# Substitutions in a minibinder against the separin peptidase domain

The target is the peptidase C50 domain of separin from Emericella nidulans.

Target sequence: RRNGTYILNPTGDLKTTQETFEKDLSSLKGWTGMVNRQPTEDEFKDSLQSKSLFLYFGHGSGAQYIRGRTVKRLDRCAVAFLMGCSSGTLTEAGEY

Starting binder sequence: DKELERLLLQALDLLAKYFSLANLLKIIEALRQASPEFNGVIERFKKKIEKYGSDPEIQKKALKQNFDIILFILNQ

Backbone model:
Amino acid sequence: RRNGTYILNPTGDLKTTQETFEKDLSSLKGWTGMVNRQPTEDEFKDSLQSKSLFLYFGHGSGAQYIRGRTVKRLDRCAVAFLMGCSSGTLTEAGEY
Amino acid sequence: DKELERLLLQALDLLAKYFSLANLLKIIEALRQASPEFNGVIERFKKKIEKYGSDPEIQKKALKQNFDIILFILNQ
């Protein structure tokens, strides 16, 4: 049985997003999660491969944490909601 | 898959507490573009959005921040 998982605010700078969602996400029964910590490639891969649903709340799409060739080689993958916190293009350009 | 549908509705219900209507509509469009298999989830979620969209207390709390929302599914 594969549940959901999330990565919330891995870079640590999305404080409002973290404060908004952290309590509710942590109360989801059977879910796992990572908050305020950058995943390794293996951890990001596991979130996609071993779960049914994956929620990412961070900068961009999360592509910085996993190589495209690794994603292409997966034999299965969660449905992934990749929610980039962007209120404007200027901030995104300055944060990488 | 009935378990995936349950998980999706659980997550969408959580997001609906805090996302603006504009962000929720982006989620609906992402689901619609991803696969017809999500049409049932979309219809259930639309009914919740209609209910929440008429509740001024929920809309006061909504995040004004825009999100870039991408739905990723392998082999789509």
């Amino acid at each position: 049985r594969r549940n959901g998982t999330y990565i919330l605010n891995p870079t640590g700078d999305l404080k409002t997003t973290q404060e908004t969602f952290e309590k509710d996400l942590s109360s989801l029964k059977g879910w796992t999660g990572m908050v305020n910590r950058q995943p390794t490639e293996d951890e990001f891969k596991d979130s996609l491969q071993s779960k049914s649903l994956f929620l990412y709340f961070g900068h961009g799409s999360g592509a910085q944490y996993i190589r495209g060739r690794t994603v292409k080689r997966l034999d299965r993958c969660a449905v992934a909601f990749l929610m980039g916190c962007s209120s404007g293009t200027l901030t995104e350009a300055g944060e990488y | 898959d009935k378990e995936l549908e349950r998980l999706l509705l659980q997550a969408l219900d959580l997001l609906a507490k805090y996302f603006s209507l504009a962000n929720l509509l982006k989620i609906i469009e992402a689901l619609r573009q991803a696969s017809p298999e999500f049409n049932g989830v979309i219809e259930r979620f639309k009914k919740k959005i209609e209910k929440y969209g008429s509740d001024p207390e929920i809309q006061k709390k909504a995040l004004k921040q825009n999100f870039d929302i991408i739905l990723f599914i392998l082999n789509q």

All structures and binding outcomes here are computed predictions, not measurements.

## 1. Positions 63 and 68

The starting binder, the first template, receives L to G at position 63 and D to T at position 68. Loop residue L63 contacts target T20 and F21, while strand residue D68 shares a backbone hydrogen bond with target G84. The pair is predicted to destabilize the complex and is dropped. T68 keeps that bond and reaches target G88, T89 and L90, but G63 makes no lasting contact. Lost nonpolar packing and a more flexible loop may outweigh the gains.

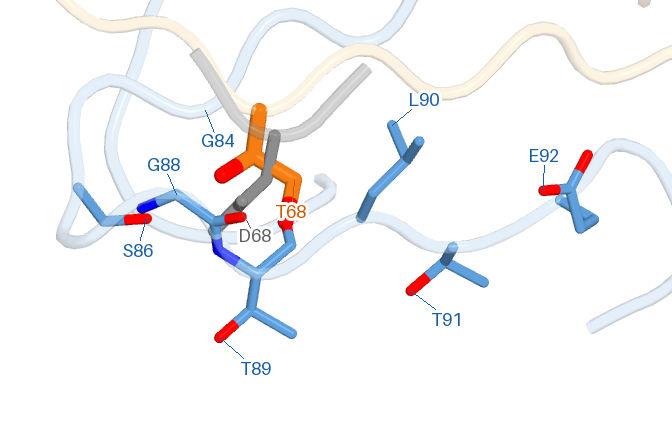
D (gray) to T (orange) at position 68, with target residues in blue, including G84, G88, T89 and L90. Throughout, dashed lines are the polar contacts of just the one model drawn; the text follows the consensus of the predictions, so the two can differ.

## 2. Positions 19 and 72

The substitutions are F to W at positions 19 and 72. Loop residue F19 touches target F21 and M83; strand residue F72 touches target V71 and C77 and pairs with the A80 backbone. Affinity is expected to fall, so the template stands. Both tryptophans retain these partners and W72 adds target L48, but binder L15 loses target M83. The larger rings may disturb neighboring packing.

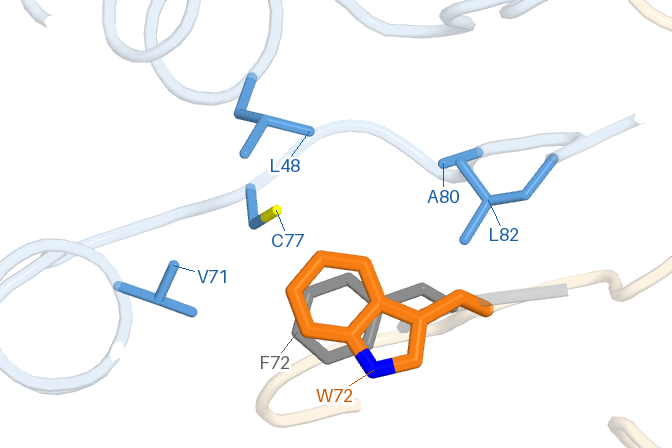
F to W at position 72, near target L48, V71, C77 and A80.

## 3. Positions 18 and 67

This trial combines Y to N at position 18 with F to K at position 67. Y18, in the first helix, covers target T20 and F21 and hydrogen-bonds to D24; strand residue F67 rests against target M83 and C85. The combination is predicted to impair binding and is not kept. The binder shifts, and although N18 retains the hydrogen bond, K67 only grazes target C85. A charged side chain probably suits this nonpolar patch poorly.

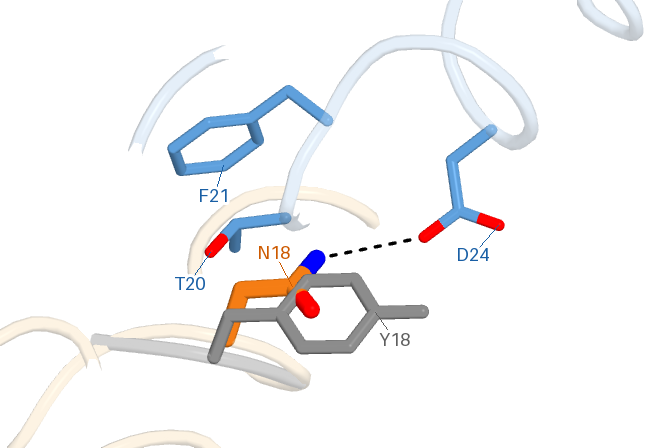
Y to N at position 18, beside target T20, F21 and D24.

## 4. Positions 69 and 72

The binder strand takes I to W at position 69, which contacts target M83, and F to L at position 72, which contacts target V71, C77 and A80. A less stable complex is predicted, leaving the template unchanged. W69 still meets target M83. L72 reaches target A93 and Y96 but loses the backbone bond to A80, suggesting disrupted strand pairing.

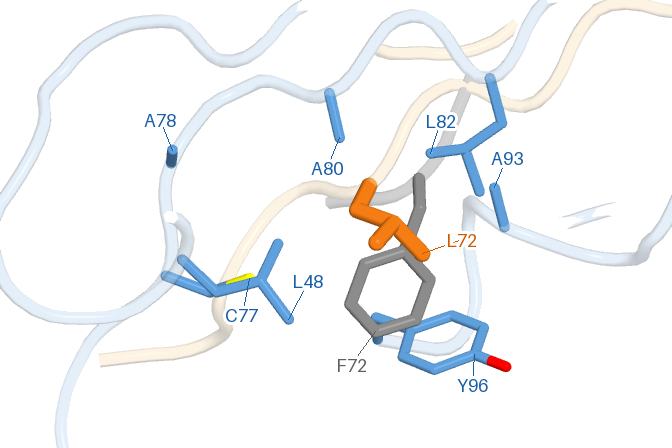
F to L at position 72, with target C77, A80, A93 and Y96.

## 5. Positions 8 and 74

L to M at position 8 accompanies L to Y at position 74. Helical L8 lies against target L53 and F81, and binder L74, in a loop, against target L74, R76 and C77. Together they are predicted to improve binding, and this variant becomes the template. M8 keeps both partners, while Y74 contacts target K72 and C77 and hydrogen-bonds to the K72 backbone. That bond and methionine's adaptable shape may both contribute.

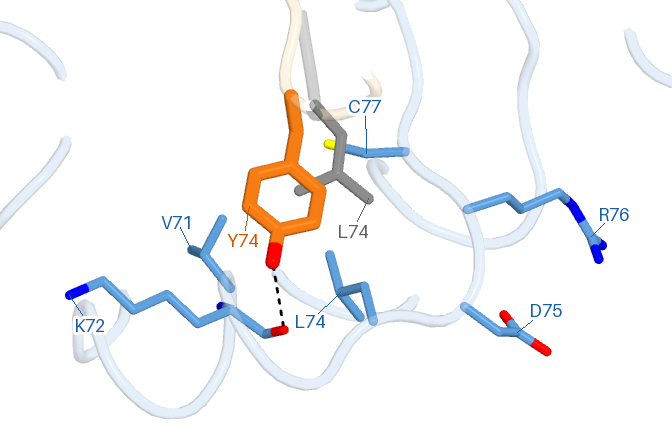
L to Y at position 74, among target K72, L74, R76 and C77.

## 6. Positions 7 and 65

The substitutions are L to A at position 7, a helical site touching target N3, W31 and L53, and Q to S at position 65, a loop site touching target C85. Predicted binding is essentially unchanged, and the template is retained. A7 loses target W31 and S65 makes only marginal contacts. A new salt bridge between binder E3 and target R2 may compensate.

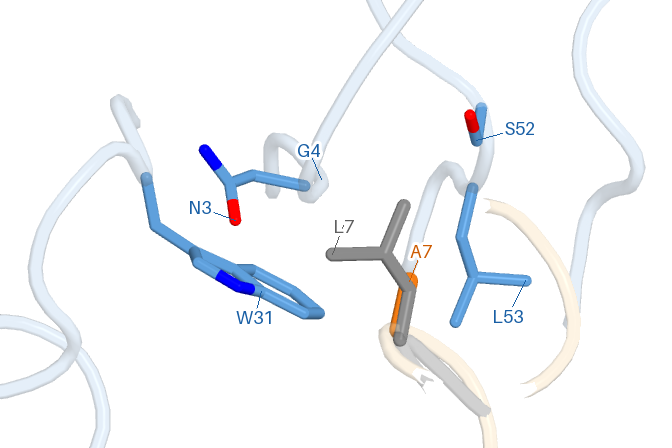
L to A at position 7, near target N3, W31 and L53.

## 7. Positions 14 and 72

L to I at position 14 is paired with F to N at position 72. Helical L14 sits among target F21, D24, L25 and L28, while F72 meets target V71, C77 and A80. The pair is predicted to destabilize the complex severely and is discarded. The binder cannot be placed reliably, so contacts offer no explanation. In general, branching near the backbone makes isoleucine less suited to helices than leucine, and asparagine forms strands poorly.

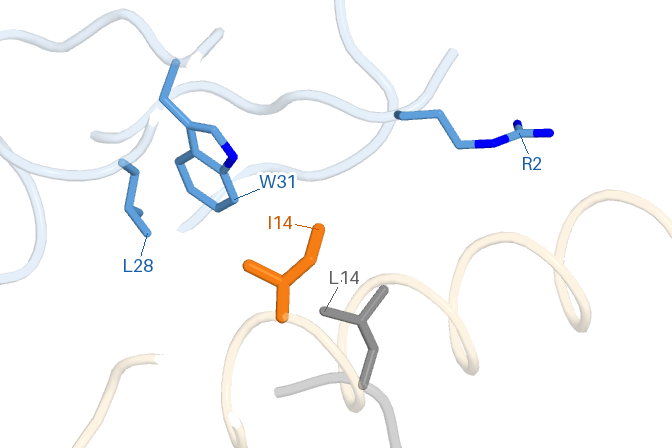
L to I at position 14, with the old binder overlaid on the new pose and target R2, L28 and W31 drawn.

## 8. Positions 19 and 74

This variant carries F to V at position 19 and Y to K at position 74. F19 contacts target F21 and M83, and Y74 engages target K72 and C77. The substitutions are expected to reduce affinity, and neither is kept. K74 hydrogen-bonds to the target L74 backbone, but V19 scarcely reaches target M83, and binder M8 loses both its partners. Valine may be too short here, loosening the adjoining helix.

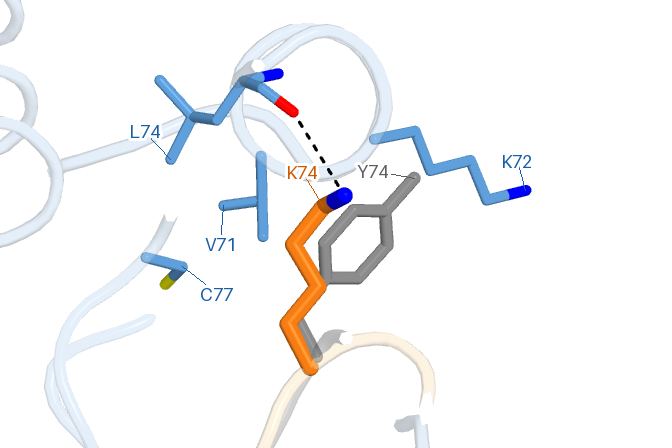
Y to K at position 74, with target V71, K72, L74 and C77.

## 9. Positions 18 and 72

Y to K at position 18 joins F to H at position 72. Y18 touches target T20 and F21 and hydrogen-bonds to D24; F72 lies against target V71, C77 and A80. The pair is predicted to stabilize the complex, giving a new template. K18 still contacts target T20 and F21 and forms a salt bridge with D24. H72 preserves the backbone bond to target A80 and touches L82. Charge pairing with an intact strand is a plausible reason, although the two effects are not separated.

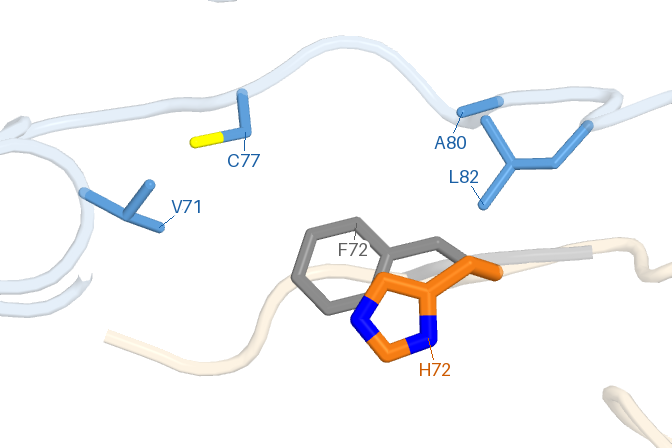
F to H at position 72, near target V71, C77, A80 and L82.

## 10. Positions 68 and 70

The strand receives D to S at position 68 and I to V at position 70, whose backbones bond to target G84 and L82, respectively. No appreciable change in affinity is expected, and the template stays. Both bonds persist, suggesting that backbone pairing matters more here than these modest side-chain differences.

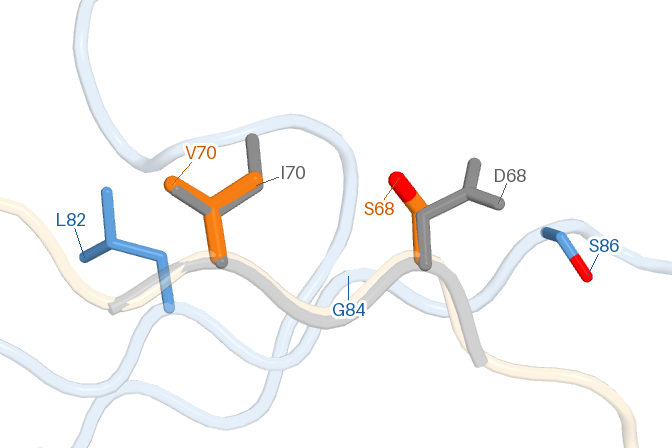
D to S at position 68 and I to V at position 70, opposite target L82, G84 and S86.

## 11. Positions 8 and 65

The trial introduces M to V at position 8, which touches target L53 and F81, and Q to V at position 65, which touches target C85. Impaired binding is predicted, so the variant is set aside. V65 keeps its partner, but V8 no longer reaches target F81, and binder L4, A11 and L15 also lose contacts. A short, branched residue at position 8 may seat the helix less well.

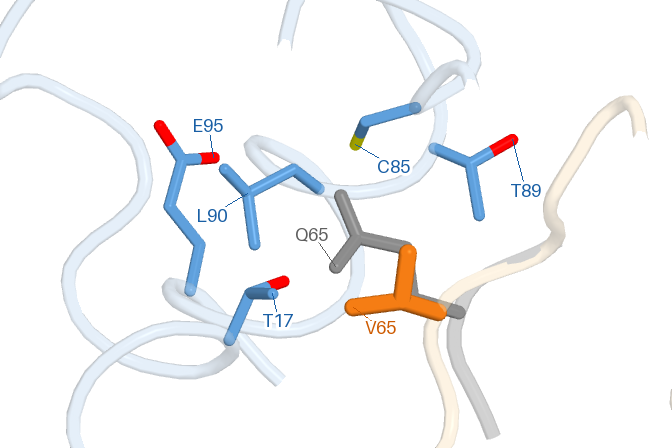
Q to V at position 65, with target T17, C85, T89 and L90.

## 12. Positions 65 and 68

Q to Y at position 65 is combined with D to S at position 68. Q65 contacts target C85, and D68 pairs with the target G84 backbone. A large loss of affinity is expected, and the template is kept. Y65 moves to target T16 and T17, while S68 exchanges target G84 for G88 and T89. Because S68 is tolerated in trial 10, the bulky tyrosine, alone or with serine, may pull the strand out of alignment.

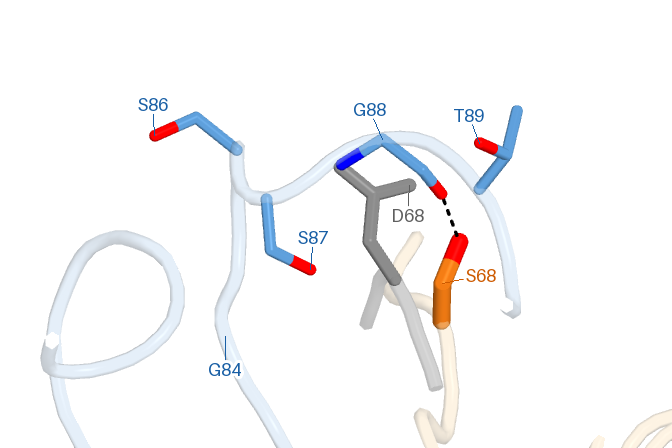
D to S at position 68, near target G84, G88 and T89.

## 13. Positions 66 and 71

The substitutions are N to P at position 66 and L to I at position 71. Loop residue N66 shares a backbone bond with target S86, and strand residue L71 touches target V79 and F81. They are expected to enhance affinity, and both enter the template. P66 keeps and extends the hydrogen bonding to target S86, while I71 retains target F81. Proline may stiffen the loop, and isoleucine may favor the strand conformation.

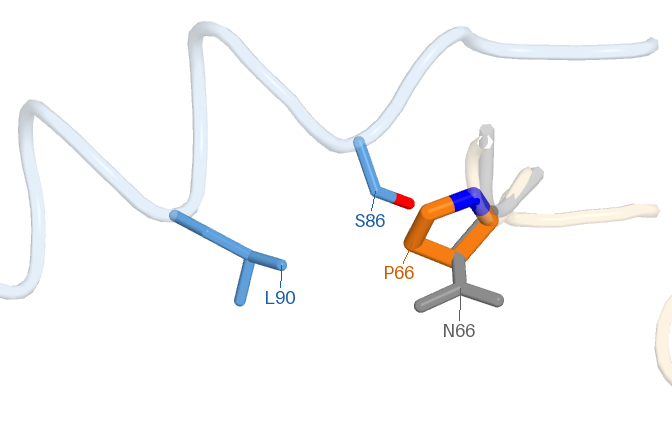
N to P at position 66, beside target S86 and L90.

## 14. Positions 7 and 72

L to E at position 7 accompanies H to F at position 72. L7 contacts target N3, W31 and L53, and H72 pairs with the target A80 backbone. The variant is predicted to impair binding slightly and is not adopted. F72 regains packing against target V71 and C77. E7 hydrogen-bonds to target N3 and S52 but leaves W31 and L53, and binder Q10 loses its bond to target W31. These losses may narrowly exceed the gains.

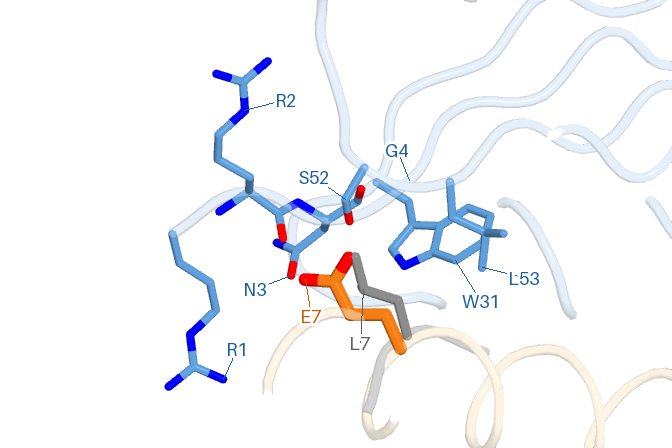
L to E at position 7, with target N3, W31, S52 and L53.

## Final design and target preferences

The best design comes from trial 13 and is predicted to bind far better than the start. It carries M8, K18, P66, I71, H72 and Y74.

Final binder sequence: DKELERLMLQALDLLAKKFSLANLLKIIEALRQASPEFNGVIERFKKKIEKYGSDPEIQKKALKQPFDIIIHIYNQ

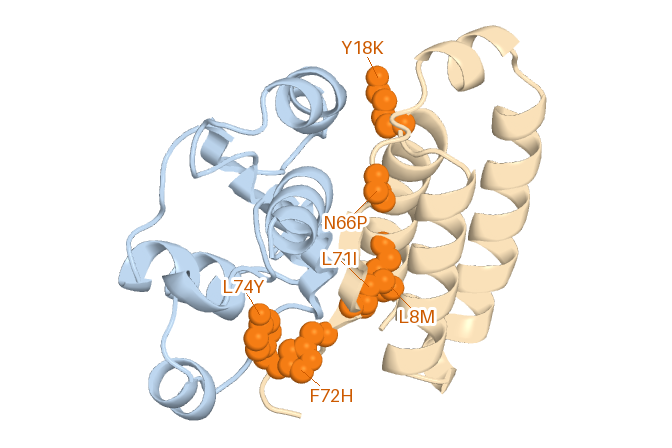
The final complex, with the target pale blue, the binder pale orange and side chains that differ from the start as orange spheres.

The predictions favor a binder that presents both a helix and a strand. Along the helix and just beyond it, sizable nonpolar residues (M8, L14, L15 and F19) cover target F21, L25, L53, F81 and M83. Lysine at position 18 combines packing with a charge complementary to target D24.

On the strand, the predictions favor backbone bonds from binder positions 68, 70 and 72 to target G84, L82 and A80, with nonpolar F67, I69 and I71 against target M83 and F81. Proline fits just before the strand, a single aromatic ring such as histidine fits position 72, and tyrosine at 74 lies against target C77.

Since every trial pairs two substitutions, individual preferences remain inferences. The predictions disfavor variants that shorten the nonpolar side chains at positions 8, 19 or 63, put a charge at 67, bring tryptophan to 19, 69 or 72, or break strand pairing. The largest predicted losses come from I14 with N72 and from Y65 with S68.